# Mutating a minibinder against a TetR/AcrR family regulator

The target is a TetR/AcrR family transcriptional regulator from Bacillaceae.

Target sequence: MSEKIDRRKQFTRMVLKEALMKLLKEKPISSVTVKELCEMANINRSTFYSHYIDAHDLLDKIGKELFDDMYATLNQYNYKKQDEVLQMSTKILEYVAERSEQCQILLSDNGDTSFKKRVIGIIQEFIMKKWMEEHQLGDDLSEYIPLLVVSGGVDTIESWLVNGKKESPQEMARLIHQFINFGLSGFRKK

Starting binder: MLEEIKERLLKKAKEALENAKKGSPEYYSAKFLVYALEKQDYPEKVYEIIEKMLDRIEERIKQ

Folding the sequences together gives this model.
Amino acid sequence: MSEKIDRRKQFTRMVLKEALMKLLKEKPISSVTVKELCEMANINRSTFYSHYIDAHDLLDKIGKELFDDMYATLNQYNYKKQDEVLQMSTKILEYVAERSEQCQILLSDNGDTSFKKRVIGIIQEFIMKKWMEEHQLGDDLSEYIPLLVVSGGVDTIESWLVNGKKESPQEMARLIHQFINFGLSGFRKK
Amino acid sequence: MLEEIKERLLKKAKEALENAKKGSPEYYSAKFLVYALEKQDYPEKVYEIIEKMLDRIEERIKQ
């Protein structure tokens, strides 16, 4: 396959994603049309449809690409044995900070719930699951505490982005880590 | 009523945040709970857990 064809396809996807992000700053995904996306990106409609089904499909692909990249980054990183949860949390927050405008839009009401669900999945796999391997909760609590930690963690990240990232990624990771270790300490089995 | 419980716990979390020493485990835990309570509703069992956390935070601040 020609390198020129691949680069034209990559350029098309790039300008369409940029156009969608700009539109989502102003209005919800349900109000975005393919027509206005194409006008903003200077791409004809037939070219758009060769890449995407509609605006919702473009949004989902953006969220999936961020998820896949974050997942790969977390799986490839060599964690030191001590404090893996803090290290994983720091990596998630550094990744989000590097892409803060995009993540803020995708987590907002103007996005849809699919990206938030993907971030929840990463926190469950890399943070909550790892923590629970090292600690045990009472049987009744194992159902409810992960809900608070994971969903509250996403809420905390969203608020941090909306408030202008006043804390560093490392300080935010410490916030989550201390909540998990101090806040949950009364609920662990001895 | 769950909305009344949420509002009471949010007020309690905000008071703990104000009273905790900045940078302490109490401060970070209270801040997390404020963010969580502001963004969504939870099942009643989770509110029970949050209240126990806040009681413990308040006791630690008094020490």
């Amino acid at each position: 396959m020609s390198e020129k064809i691949d680069r034209r396809k990559q350029f098309t996807r790039m300008v369409l994603k940029e156009a969608l992000m700009k539109l989502l700053k102003e209005k919800p995904i349900s109000s975005v049309t393919v027509k206005e996306l194409c006008e903003m990106a200077n791409i004809n409609r037939s070219t758009f449809y060769s890449h995407y089904i509609d605006a919702h499909d473009l949004l989902d692909k953006i969220g999936k690409e961020l998820f896949d990249d974050m997942y790969a980054t977390l799986n490839q990183y060599n964690y030191k044995k001590q404090d893996e949860v803090l290290q994983m949390s720091t990596k998630i927050l550094e990744y989000v900070a590097e892409r803060s405008e995009q993540c803020q839009i995708l987590l907002s009401d103007n996005g849809d719930t699919s990206f938030k669900k993907r971030v929840i999945g990463i926190i469950q796999e890399f943070i909550m699951k790892k923590w629970m391997e090292e600690h045990q909760l009472g049987d009744d609590l194992s159902e409810y505490i992960p809900l608070l930690v994971v969903s509250g963690g996403v809420d905390t990240i969203e608020s941090w982005l909306v408030n202008g990232k006043k804390e560093s990624p490392q300080e935010m990771a410490r916030l989550i880590h201390q909540f998990i270790n101090f806040g949950l300490s009364g609920f662990r089995k001895k | 009523m769950l909305e009344e419980i949420k509002e009471r716990l949010l007020k309690k979390a905000k008071e703990a945040l104000e009273n905790a020493k900045k940078g302490s485990p109490e401060y970070y835990s209270a801040k997390f709970l404020v963010y969580a309570l502001e963004k969504q509703d939870y099942p009643e069992k989770v509110y029970e857990i949050i209240e126990k956390m806040l009681d413990r935070i308040e006791e630690r601040i008094k020490q």

All structures and binding outcomes here are computed predictions of the interface, and none has been checked by experiment.

Step 1. The starting binder takes S to H at position 29 and I to L at position 57, and is predicted to bind far worse. Its S29, in helix 2, rests against target F182, which I57 in helix 3 only grazes. The variant has no reliable pose. Histidine may be too bulky for serine's spot, though neither mutation is tested alone.

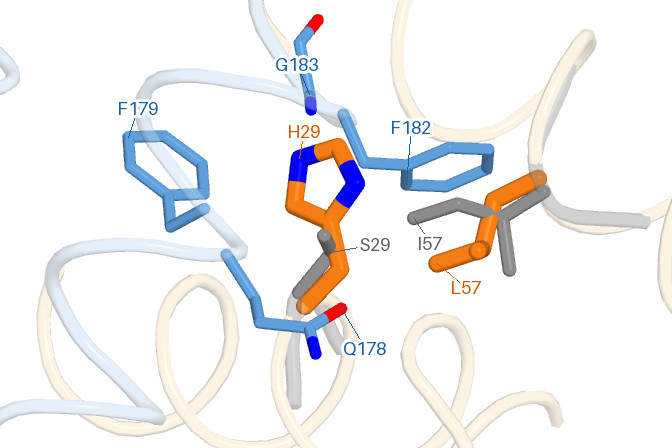
S to H at 29 and I to L at 57, laid onto the earlier pose near target F179 and F182, with old side chains gray, new ones orange and target residues blue. The close-ups each come from a single predicted structure, whose polar contacts are dashed; the text follows the consensus of the predictions, so the two can differ.

Step 2. With V to F at position 46 and R to L at position 56, both in helix 3, the design ranks far lower than the start. Binder V46 touches target Y144 and L148, while R56 hydrogen-bonds to target S185 and the backbone of F182. The model cannot place the variant with confidence. Phenylalanine could crowd valine's site, and leucine cannot make arginine's hydrogen bonds.

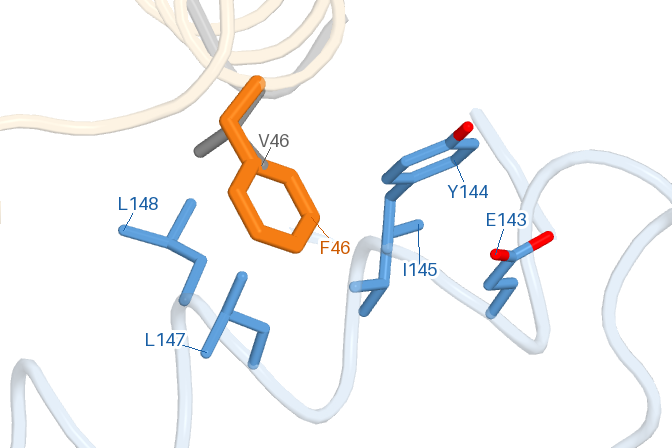
V to F at 46, laid onto the earlier pose beside target Y144, L147 and L148.

Step 3. Next come Y to F at position 35 and I to V at position 57, and predicted binding is sharply reduced. Binder Y35, in helix 2, lies against target T156 and S159, polar neighbors that may suit its hydroxyl. I57 hardly reaches the target but could support the binder's fold. No dependable complex emerges to test either idea.

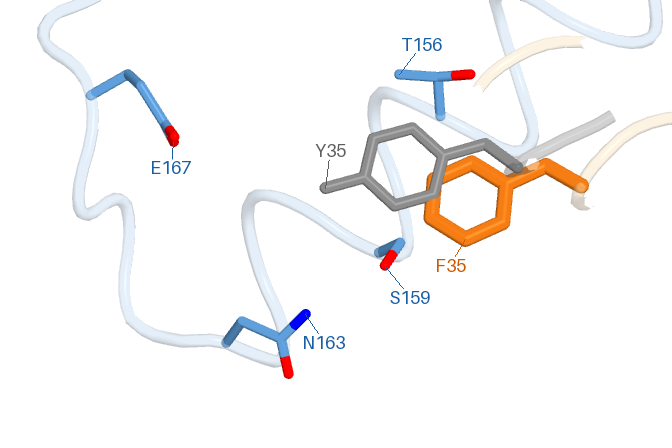
Y to F at 35, with target T156, S159 and N163.

Step 4. Mutating I to M at position 50 and R to Y at position 56 leaves predicted binding about unchanged, so the start remains the running best. In helix 3, methionine meets target L148 as isoleucine does. Tyrosine keeps the contact with target F182 and a hydrogen bond to S185, but drops the bond to the F182 backbone, which therefore looks dispensable.

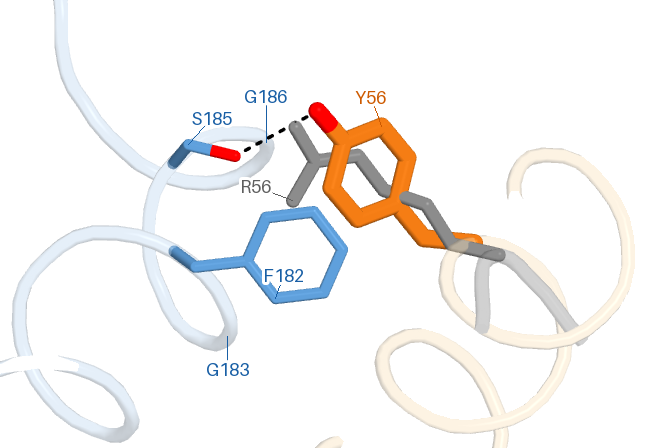
R to Y at 56, with target F182 and S185.

Step 5. A design with A to S at position 36 and M to L at position 53 is inferior by the score and is set aside. Binder residue 36 only skims the target in either form. In helix 3, leucine keeps methionine's contacts with target F179, G183 and F187 but loses L148 and L184. Leucine's shape or serine's polarity could be the cost.

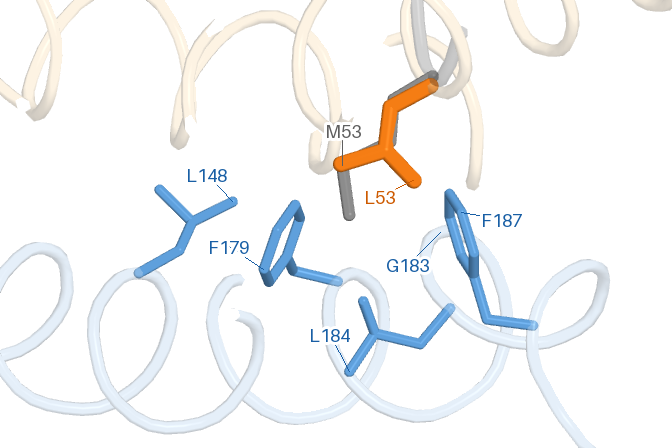
M to L at 53, among target L148, F179, L184 and F187.

Step 6. The mutations are K to R at position 52 and R to F at position 56. This design is predicted to bind better and becomes the running best. In helix 3, R52 stays against target F187 and adds a salt bridge to D139. F56 gives up arginine's hydrogen bonds but still meets target F182, pairing aromatic rings. Elsewhere, binder K39 gains a salt bridge to target E158, and S29 shifts from target F182 to F179. Either mutation could account for the gain.

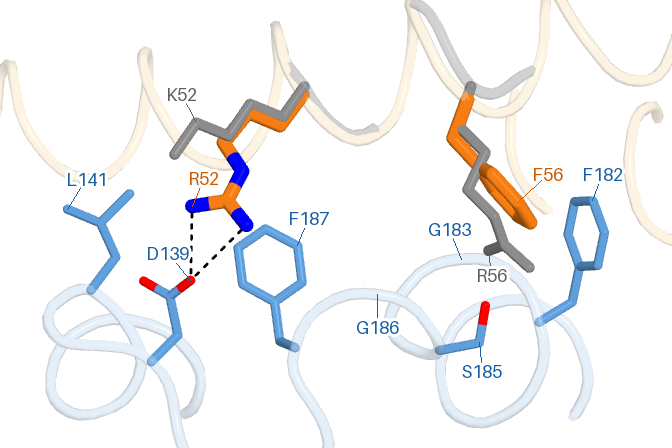
K to R at 52 and R to F at 56, with target D139, F182 and F187.

Step 7. After F to K at position 32 and L to F at position 33, the design is far less likely to bind, by the model. In the running best, these helix 2 residues both touch target F179, and F32 also covers G152, G153 and L175. The variant finds no convincing pose. Burying lysine's charge in this nonpolar patch is probably costly, and a ring at 33 may add crowding.

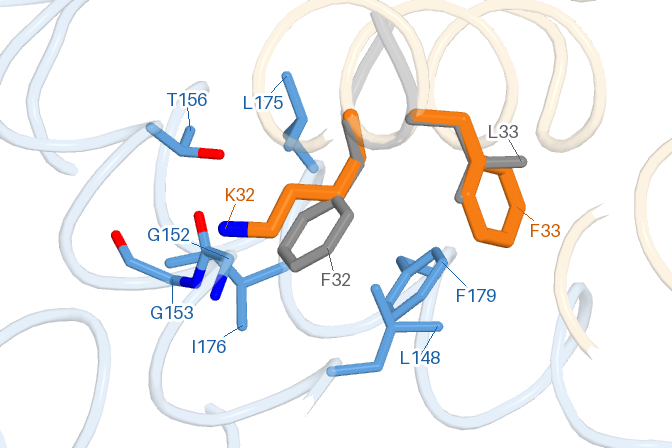
F to K at 32 and L to F at 33, laid onto the earlier pose near target G152, L175 and F179.

Step 8. Pairing S to D at position 29 with L to H at position 33 greatly reduces predicted binding. Binder S29 and L33 both lean on target F179. The variant's placement is uncertain, but that nonpolar ring would plausibly be a poor neighbor for a charged aspartate and a polar histidine.

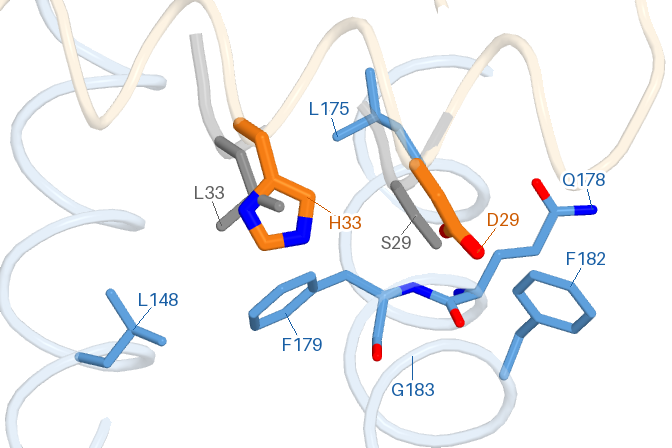
S to D at 29 and L to H at 33, around target F179 and F182.

Step 9. Here S to H at position 29 joins I to V at position 49, and the design ranks far lower. Binder I49, in helix 3, nestles among target L141, Y144, I145 and F187, a hydrophobic pocket that valine may underfill. As in step 1, no trustworthy pose appears, which casts suspicion on the shared histidine.

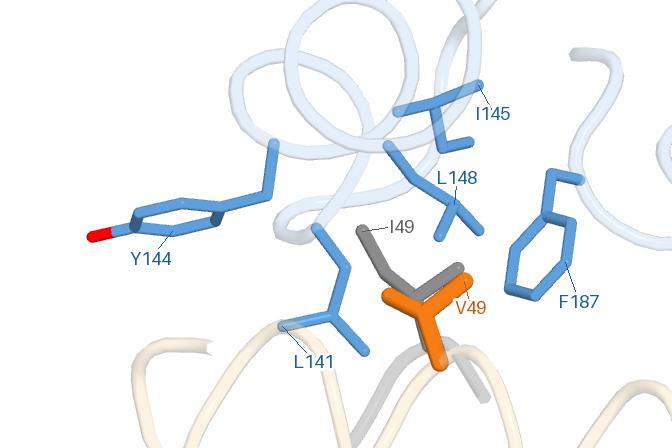
I to V at 49, among target L141, Y144, I145 and F187.

Step 10. With Q to S at position 40 and R to E at position 60, predicted binding is improved, and both mutations carry forward. In the binder's loop, serine keeps glutamine's hydrogen bond to target D155. In helix 3, glutamate touches target F182 as arginine does. These unchanged contacts do not explain the gain.

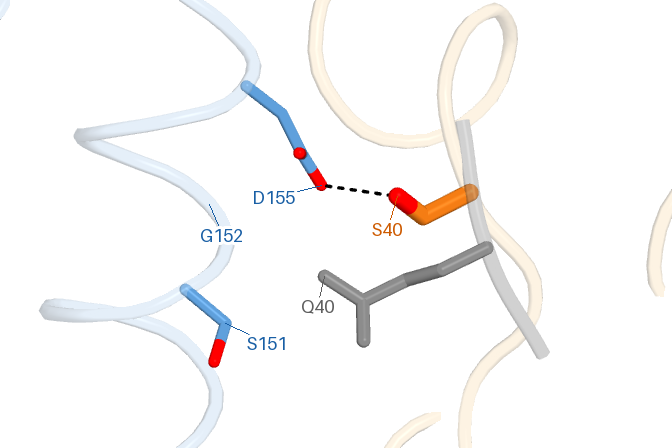
Q to S at 40, with target S151, G152 and D155.

Step 11. Helix 2 takes E to I at position 26 and Y to E at position 28, and the result is far inferior by the score. Binder residue 26 still touches target F182. At 28, glutamate keeps target L175 and Q178 but loses R174. Giving up tyrosine's broad ring and putting a charge beside a leucine may be the problem, though the isoleucine could contribute.

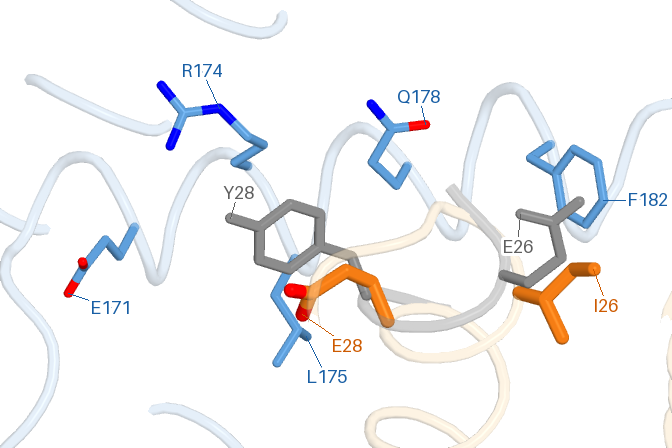
E to I at 26 and Y to E at 28, with target R174, L175, Q178 and F182.

Step 12. A variant with F to W at position 32 and R to Y at position 52 is predicted to bind far worse. Tryptophan keeps phenylalanine's contacts, adds target V149 and I176, and hydrogen-bonds to the L148 backbone. Yet the pose shifts, and binder P25 and E26 come away from target F182. Y52 reaches that ring but loses target L141, F187 and the D139 salt bridge. The local gains seem to come at the expense of the overall fit.

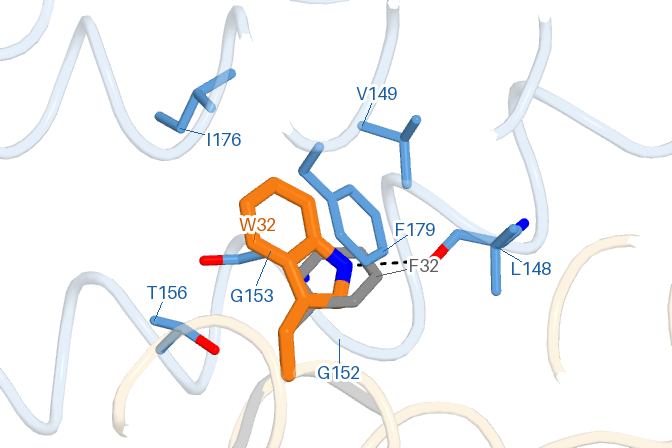
F to W at 32, with the old binder laid onto the new pose near target L148, V149, I176 and F179.

Step 13. Changing S to W at position 29 and K to V at position 39 makes the design much less likely to bind, by the model. Binder V39 still touches target D155. W29 leaves target F179 for Q178 and F182, hydrogen-bonding to the Q178 backbone, while binder P25 and E26 lose their hold on that patch. The large ring appears to displace its own neighbors.

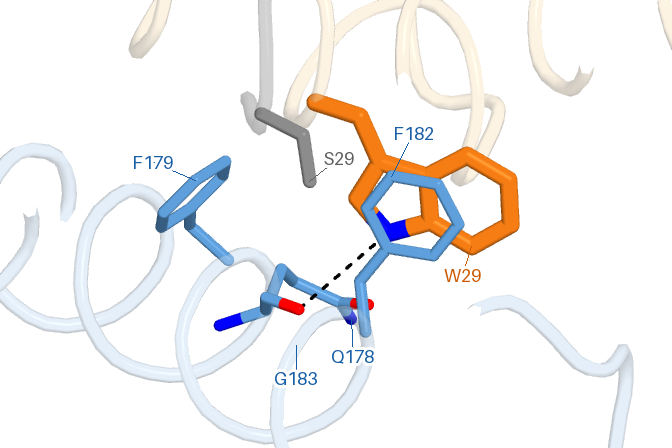
S to W at 29, with target Q178, F179 and F182.

Step 14. With F to A at position 32 and L to R at position 33, the design ranks far below the running best. Alanine removes the ring that covers target G152, G153, T156, L175 and F179, and arginine brings a charge toward F179. The model settles on no clear pose, plausibly because both mutations erode the hydrophobic center.

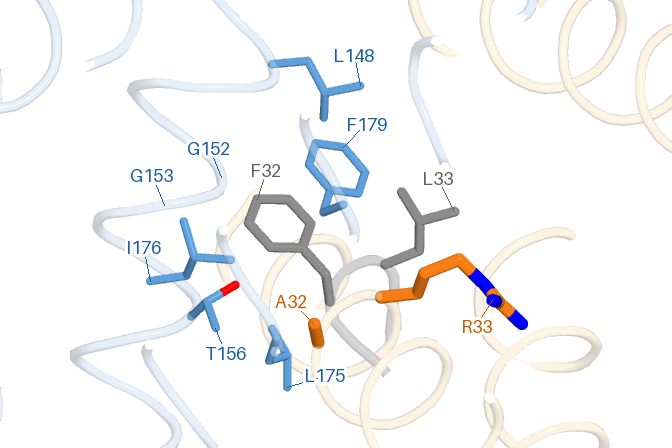
F to A at 32 and L to R at 33, laid onto the earlier pose near target G152, G153 and F179.

Step 15. The mutations are V to I at position 34 and M to I at position 53. The design is superior by the score and becomes the running best. Binder residue 34, in helix 2, makes no lasting target contact in either form. I53 keeps target F179, G183 and F187 and loses L184, much like leucine in step 5, so the contacts do not explain the different outcomes. Side-chain shape or the partner mutations may matter.

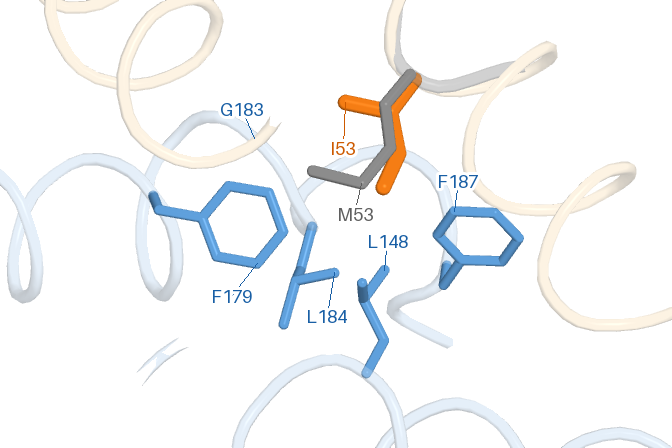
M to I at 53, among target F179, G183, L184 and F187.

The best design overall comes from step 15. It carries R52 and F56 from step 6, S40 and E60 from step 10, and I34 and I53. It is predicted to bind far better than the start, with a confidently modeled interface.

Final binder: MLEEIKERLLKKAKEALENAKKGSPEYYSAKFLIYALEKSDYPEKVYEIIERILDFIEEEIKQ

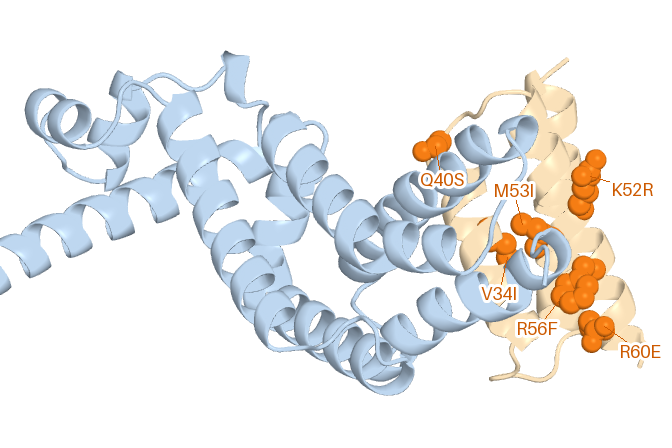
The whole final complex, with the target pale blue, the binder pale orange and side chains that differ from the start as orange spheres.

Against this target, the predictions favor a hydrophobic face built from binder helices 2 and 3. Phenylalanine at 32 covers target G152 and G153, leucine at 33 and isoleucine at 53 meet F179, and aliphatic side chains at 46, 49 and 50 line the stretch from target L141 to L148. Aromatic rings at binder 28 and 56 lie against target L175 and F182, respectively. Around this face, favored designs keep Y35 beside target T156 and S159, lysines at 31 and 39 for target E167 and E158, and a hydrogen-bonding residue at 40 for target D155.

The predictions also favor keeping the small serine at binder 29, since every design that replaces it ranks far lower. They disfavor designs with a charge at 32 or 33, or with extra bulk at 32 or 46, and added contacts are no guarantee of a higher rank. Because every step pairs two mutations, these preferences at single positions remain inferences.